# Substitutions in a minibinder against an Actinomycetes muconolactone Delta-isomerase family protein

The target was a muconolactone Delta-isomerase family protein from Actinomycetes.

Target sequence: MEFLVRLETQLPATMSPAERNALLERESAQGRELRRDGVIKAIWRLPGRLANVGIWTVDGAEALHSALASLPAWPWMTVTVTTLAAHPLMSDETQQSSPGARPPAEVPQKSACRILPGQSACCDSR

Starting minibinder: SREEEEELKRLIEELREYAERQGFEFRAERHPVPGEPVLYEITIVSKDGYPLKFNADSPELFRQFRGLAEDFIEKHR

Co-folded model of the target and the binder:
Amino acid sequence: MEFLVRLETQLPATMSPAERNALLERESAQGRELRRDGVIKAIWRLPGRLANVGIWTVDGAEALHSALASLPAWPWMTVTVTTLAAHPLMSDETQQSSPGARPPAEVPQKSACRILPGQSACCDSR
Amino acid sequence: SREEEEELKRLIEELREYAERQGFEFRAERHPVPGEPVLYEITIVSKDGYPLKFNADSPELFRQFRGLAEDFIEKHR
């Protein structure tokens, strides 16, 4: 399932700048791991605030909760979640132009070997 | 379906009662969508003003969000 997720973090004023920086570094490391695992499909910063909006791909809202709760800043986050469904425009594109097209530039997200450039995946199970 | 919306309403009211007992604001907004199940937007706000929002259009999806909602309530209690 795909979810549109808006996160905003409001850290306590009593948290020192060093503690804030350390927390945000751990937050970024976990965010990179969620990207690597394909949980965060796309993400954008919201300028002017400690906030972002992204597309999260997981096996339902229970899995979404687990992924969100893994974020170090989770105790200080506000969250808006919108469940997404396929749009008819995407179906039209699949019917008209996608037959036989491969995602040519997608970076492998798992430790699969790379046998063929361009097609690229070795014997993977994507 | 009408049966699925009635079950969804029951689940929403159960969560509302829990949230309000803990001192949280609770709002549920009904959004009828032609040709689709009715969507409910849930907003839960802590005493300190921390909001959680999510949407559900089925009892099954709402049940999956309960863990997130209860976790939010517990940590902001």

Every structure and binding outcome described here came from computational prediction, and none was measured.

## The middle of the binder's second helix

The first design, Q64A, came out behind the starting design in the prediction. The binder's Gln64 had lain against target Ala61 and Glu62, at the beginning of a helix, and formed a hydrogen bond to the Ala61 backbone. An alanine side chain has neither the reach nor the polar group for that bond. Its loss may have mattered, although the variant could not be placed reliably on the target.

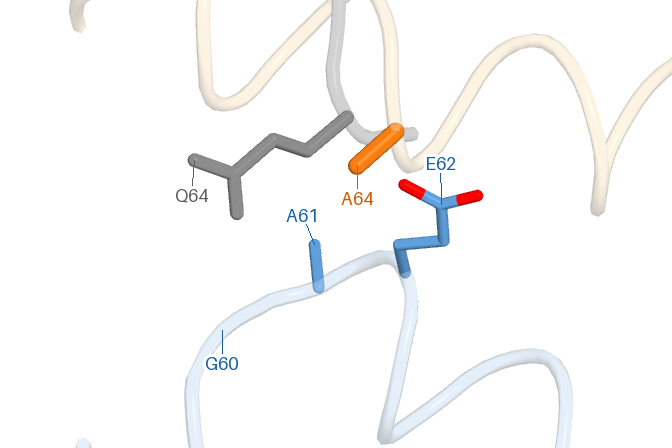
Q64A near target Gly60, Ala61 and Glu62, with the old side chain in gray, the new one in orange and target residues in blue. Each close-up shows one of several predicted models, with close polar atoms joined by dashes; the text counts only contacts that most of the models share.

Q64L/F65Y also underperformed in silico, again without a dependable binding mode. Leucine removed the polar tip at binder position 64. Its neighbor Phe65 had sat in a hydrophobic patch formed by target Phe3, Ala61 and Val81, where tyrosine would have introduced a hydroxyl needing a partner. Either substitution could have been responsible.

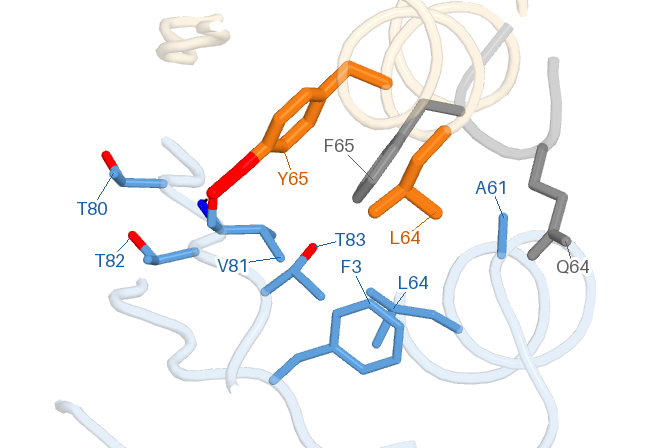
Q64L/F65Y with target residues including Phe3, Ala61 and Val81.

L68F/K75L made no appreciable difference to the prediction and was not kept. The binder's Leu68 had rested against target His65 and Trp74. Phenylalanine retained both and reached target Leu64 and Leu68 as well, though a backbone hydrogen bond to His65 was lost. Further along the binder helix, Leu75 met target Trp74 and Pro75 just as Lys75 had. There seemed to be room for a larger hydrophobic group at position 68, but the pair brought no net gain.

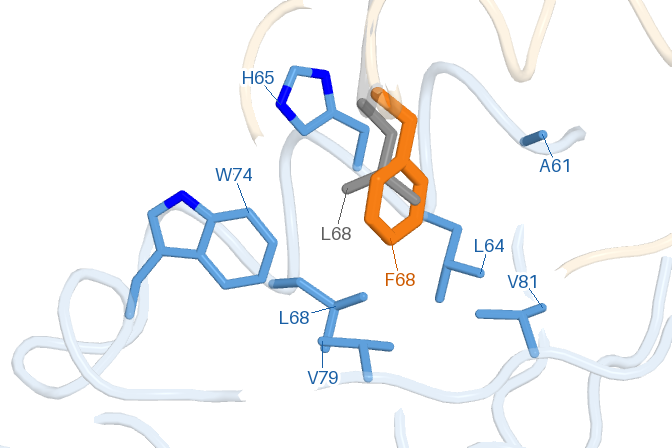
L68F among target Leu64, His65, Leu68 and Trp74.

F65V was expected to reduce affinity, and the model offered no trustworthy arrangement of the complex. Valine is hydrophobic but short, so it probably could not span target Phe3, Ala61 and Val81 as the phenyl ring did. Its branching close to the backbone also suits a helix poorly. The starting sequence remained the working design.

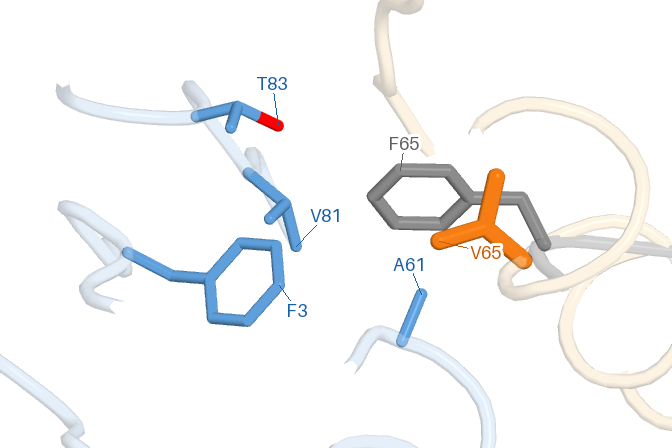
F65V laid onto the earlier design's pose, beside target Phe3, Ala61, Val81 and Thr83.

## The end of the helix and the paired strands

H76R came out far ahead in the prediction and became the working design. His76, at the end of the binder's second helix, had only grazed target Pro75 and Met77. Arg76 lay against Pro75 and formed hydrogen bonds to the backbone of Trp74, Pro75 and Met77, where a target loop runs into a strand. A long side chain ending in a positively charged guanidinium group is well suited to exposed carbonyl oxygens, and it plausibly fastened this end of the helix to the loop.

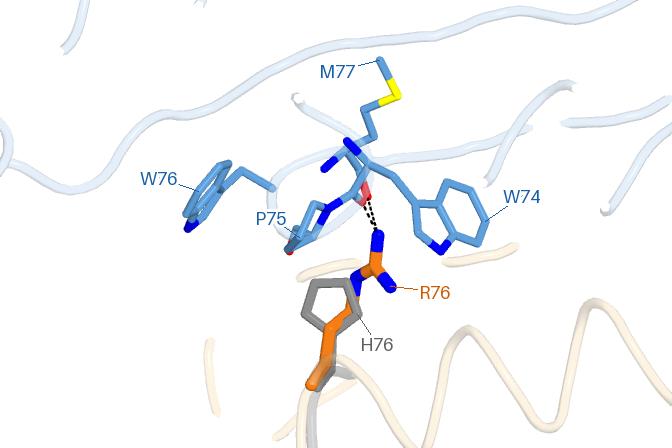
H76R beside target Trp74, Pro75, Trp76 and Met77, with the old binder laid onto the new pose.

L52Y was expected to hurt binding badly. Leu52 belonged to the binder's third strand, which paired backbone to backbone with the target strand carrying Val79 and Val81, and its side chain rested on Val79. The tyrosine variant had no reliable placement. A large, rigid ring may simply not have fitted so close to the paired strands.

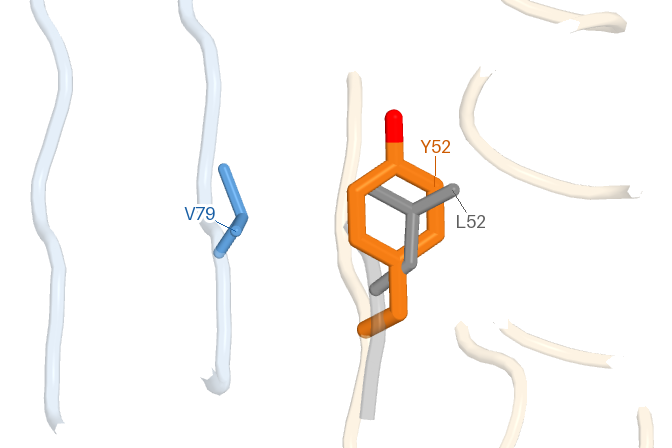
L52Y beside target Val79.

With N55D/Q64E, the prediction stayed roughly level, and the working design was unchanged. Asn55, on the binder's third strand, was by then only in glancing contact with target Val81, Thr82 and Thr83. Asp55 formed hydrogen bonds to both the backbone and side chain of Thr83, without an overall benefit. Binder Glu64 reproduced the contacts of glutamine with target Ala61 and Glu62, including the bond to the Ala61 backbone. Both side chains can accept a hydrogen bond, which suits the free backbone NH groups at the start of a helix.

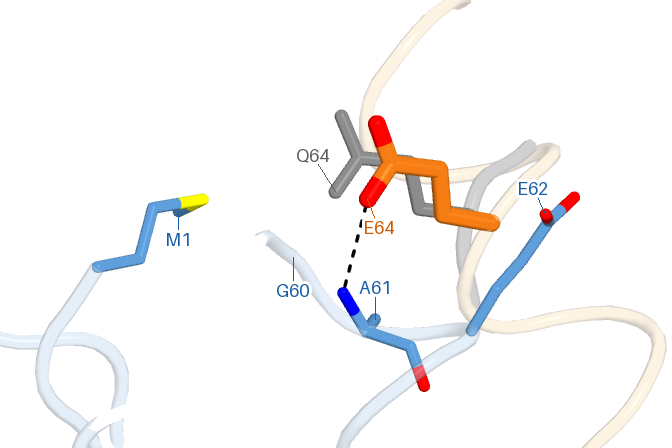
Q64E near target Met1, Gly60, Ala61 and Glu62.

L52W fell far behind the working design in the prediction, and its position on the target was uncertain. Tryptophan put a still larger ring in place of the leucine that touched target Val79, reinforcing the suspicion that space was limited there.

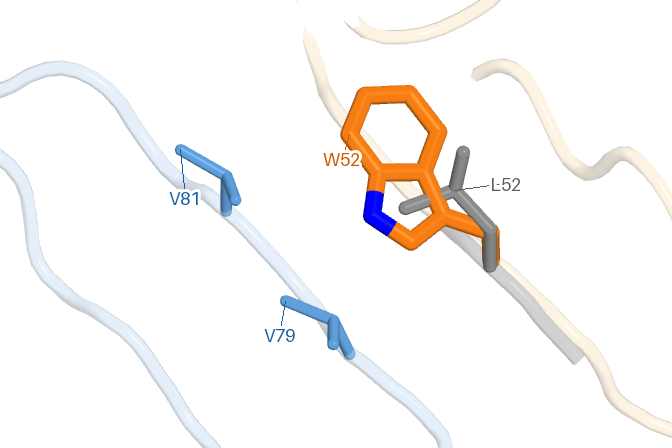
L52W beside target Val79 and Val81.

L52F/K53R underperformed severely in silico and likewise gave no credible complex. The binder's Lys53 had paired through its backbone with target Val79 and Val81 while its side chain lay over Thr80. In principle arginine could have done the same. Phenylalanine was the likelier culprit, given how the other aromatic residues had fared at position 52, but the arginine was not tested alone.

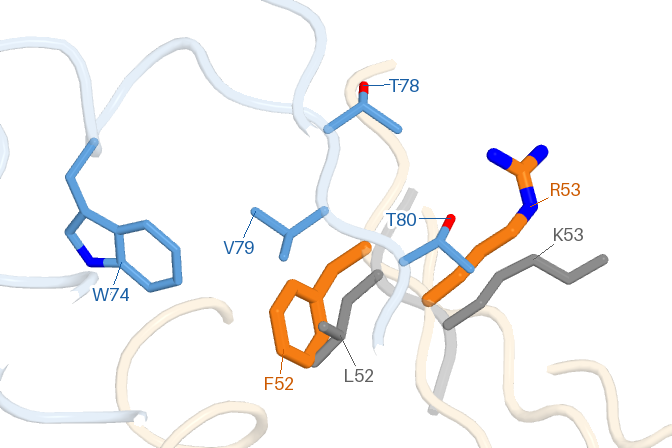
L52F/K53R with target Trp74, Thr78, Val79 and Thr80.

E25S/K53T was expected to enhance affinity, and both substitutions entered the working design. Position 25, on the binder's first strand, had no persistent contact with the target as either glutamate or serine. Thr53 kept the backbone pairing with target Val79 and Val81 and the contact with Thr80. Elsewhere, binder Leu68 gained a contact with target Leu64, and binder Phe72 gained one with Val79. Threonine favors strand conformations and may have steadied the pairing, allowing the helix to settle closer, but the gain could not be assigned to either substitution.

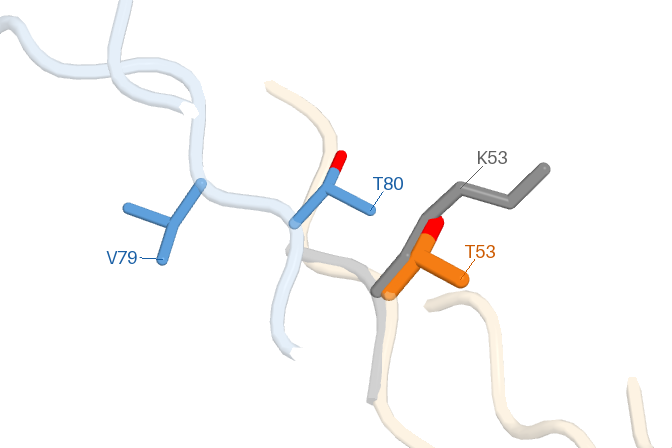
K53T beside target Val79 and Thr80.

Y50M outperformed that design in silico and was carried forward in turn. Tyr50, near the start of the binder's third strand, had touched target Gln10, Trp76 and Met77 and formed a hydrogen bond to the Gln10 backbone. Methionine gave up Gln10 and lay along Trp76, Met77 and Thr78. The hydrogen bond was evidently dispensable, and a flexible nonpolar chain may have followed this surface more easily than a rigid ring.

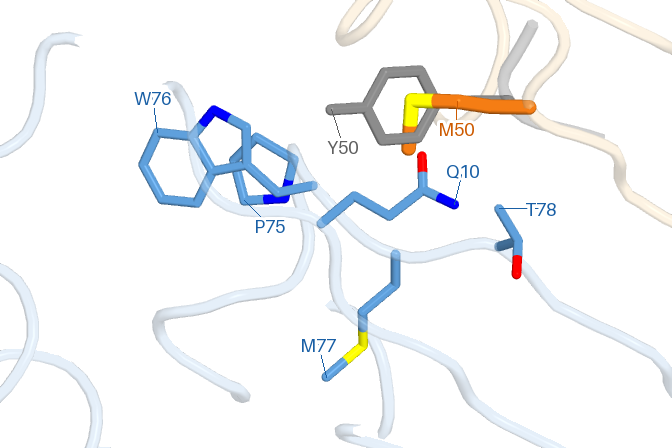
Y50M among target Gln10, Trp76, Met77 and Thr78.

## The helix face toward target His65 and Trp74

G67Y came out behind in the prediction. Gly67, in the binder's second helix, had scarcely reached target His65. Tyrosine lay against target Glu62 and formed a hydrogen bond with it, while binder Leu68 picked up a contact with target Leu68. These added contacts did not account for the poorer result.

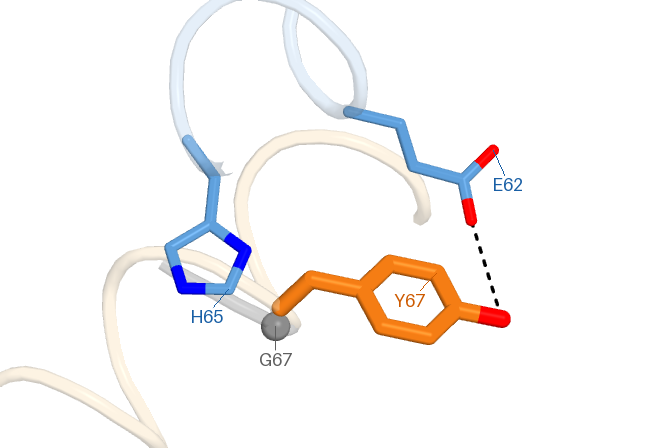
G67Y near target Glu62 and His65.

K75Y was expected to reduce affinity sharply. In the working design, binder Lys75 touched target Pro75. Tyrosine met Trp74 as well, and binder Asp71 also gained a contact with Trp74, but the neighboring strand was disturbed. Binder Met50 left target Trp76 and Met77 and came against Gln10, and binder Pro51 lost its backbone hydrogen bond to target Val79. Accommodating the ring may have shifted the binder enough to loosen the strand pairing. Leucine, which is smaller, had been tolerated here alongside L68F.

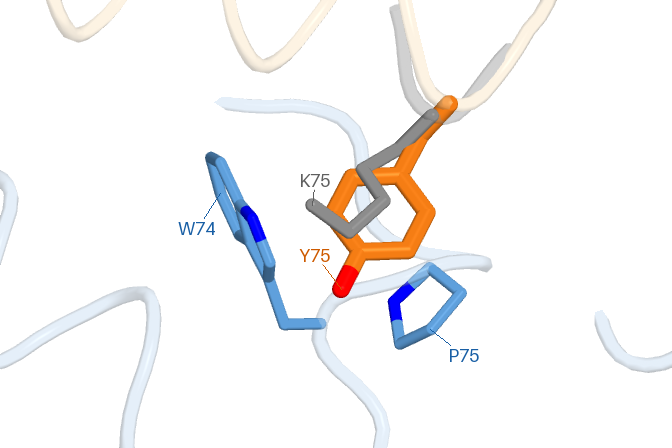
K75Y beside target Trp74 and Pro75.

L68V/F72M underperformed by a wide margin in silico, with no convincing placement on the target. Binder Leu68 had contacted target Leu64 and His65, and Phe72, one helical turn along, had bridged target Trp74 and Val79. Shortening one side chain and removing the ring from the other probably left this hydrophobic surface underfilled, although their separate effects were unknown.

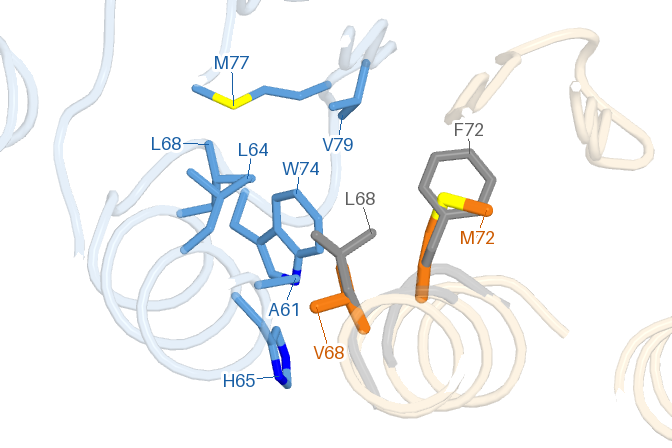
L68V/F72M laid onto the earlier design's pose, with target residues including Leu64, His65, Trp74 and Val79.

F65M/F72I, too, was expected to hurt considerably, and its binding mode was unresolved. It removed both the binder ring that met target Phe3, Ala61 and Val81 and the one that met Trp74 and Val79. The replacements were still hydrophobic, which suggested that side-chain size and shape mattered in at least one of these sites.

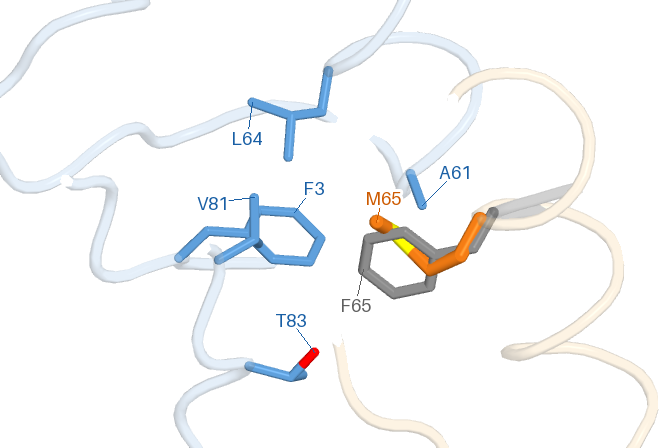
F65M laid onto the earlier design's pose, near target Phe3, Ala61, Leu64 and Val81.

## The strand edge and the neighboring helix

P51S came out ahead in the prediction and became the working design. Pro51, on the binder's third strand, had rested against target Thr78 and paired through its backbone with Val79. Serine preserved the pairing and formed a hydrogen bond from its own backbone to Thr78. Proline lacks a backbone NH and restricts strand geometry, so replacing it probably let the strand edge engage more fully. Binder Leu68 also gained a contact with target Leu68. The improvement came despite binder Met50 losing touch with target Met77 and Thr78, and binder Leu61 with target Thr83.

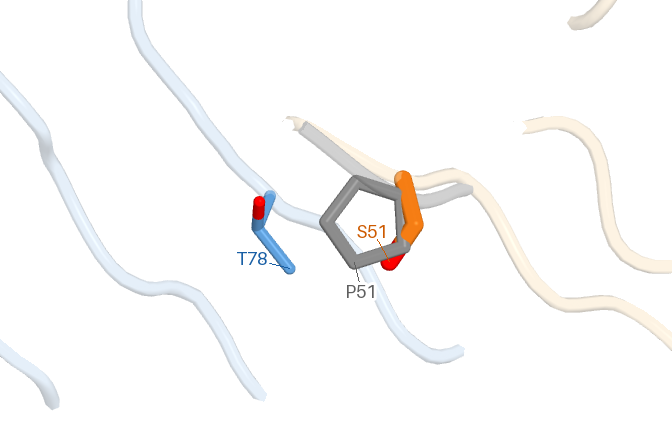
P51S beside target Thr78, with the old binder laid onto the new pose.

R76H, which restored the original residue, was expected to reduce affinity. Binder Arg76 had been touching target Pro75 and bonding to the backbone of Trp74 and Met77. This time histidine made all those contacts and bonded to the Pro75 backbone too, so the contacts alone did not explain the loss. Arginine was nevertheless preferred in both comparisons, perhaps because its charge and reach made for better interactions with the same backbone.

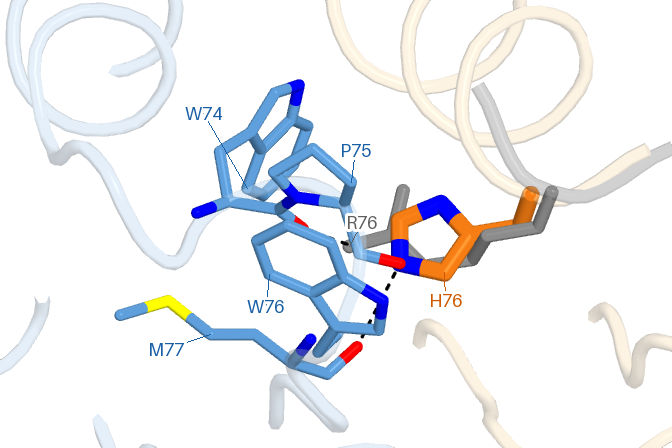
R76H beside target Trp74, Pro75, Trp76 and Met77.

E29M/L68M neither helped nor hurt noticeably in the prediction and was not adopted. Position 29, on the binder's first strand, had no lasting contact with the target before or after. Binder Met68 kept the contacts of leucine with target His65 and Leu68 and exchanged Trp74 for Leu64. As with phenylalanine earlier, the site appeared to accept another sizeable hydrophobic side chain.

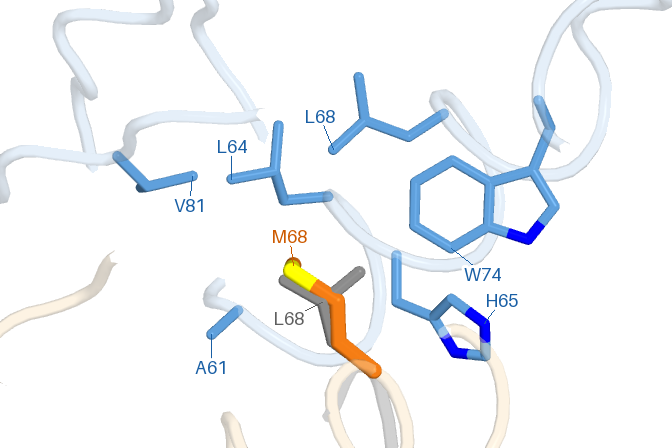
L68M among target Leu64, His65, Leu68 and Trp74.

Q64L, now on its own, underperformed in silico. Binder Leu64 touched target Met1 and Ala61 but lost the contact with Glu62 and the hydrogen bond to the Ala61 backbone. Binder Phe65 also parted from Ala61, while binder Leu61 regained target Thr83. Taken with the alanine and glutamate designs, this suggested that a polar bond to the start of the target helix was worth more than extra nonpolar contact.

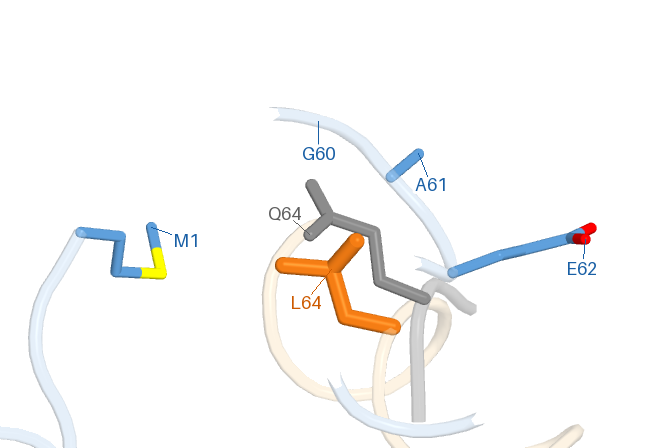
Q64L near target Met1, Gly60, Ala61 and Glu62.

## The resulting interface

The best design overall was the one obtained with P51S, which carried E25S/Y50M/P51S/K53T/H76R relative to the starting sequence. It came out far ahead of the start in the prediction, and its interface was modelled with confidence.

Final minibinder: SREEEEELKRLIEELREYAERQGFSFRAERHPVPGEPVLYEITIVSKDGMSLTFNADSPELFRQFRGLAEDFIEKRR

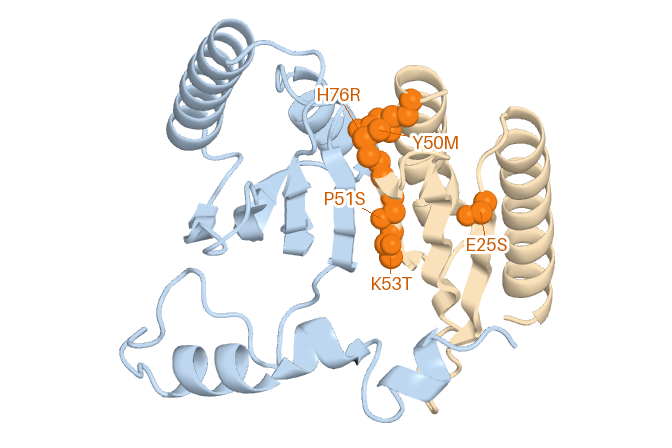
The whole final complex, with the target in pale blue, the binder in pale orange and side chains that differ from the start as orange spheres.

The predictions favored a binder that paired a strand with target Val79 and Val81 and laid a helix over the adjoining hydrophobic surface. Along that binder strand, they preferred a flexible methionine at position 50 against target Trp76, serine with its free backbone NH at 51 beside Thr78, and leucine at 52 against Val79. Threonine at 53 sat well over target Thr80, although its benefit was never separated from that of E25S.

On the binder helix, the predictions favored a hydrogen-bond acceptor such as glutamine at 64 for the target Ala61 backbone, and phenylalanine at 65 against target Phe3, Ala61 and Val81. Position 68, beside target His65, suited a sizeable hydrophobic residue, with leucine, phenylalanine and methionine appearing comparable in paired substitutions. Phe72 against target Trp74 seemed worth keeping, though it was only ever changed along with another residue. Asp71 bonded to target His65 and Trp74 but was never varied. The clearest predicted gain came from arginine at 76, facing the target backbone from Trp74 to Met77.

The predictions disfavored aromatic residues at binder position 52, tyrosine at 67 or 75, nonpolar residues at 64, and designs that stripped the rings from 65 or 72. Additional contacts were not enough in themselves, and they were of little predicted value when the strand pairing or the bond to the target helix was lost.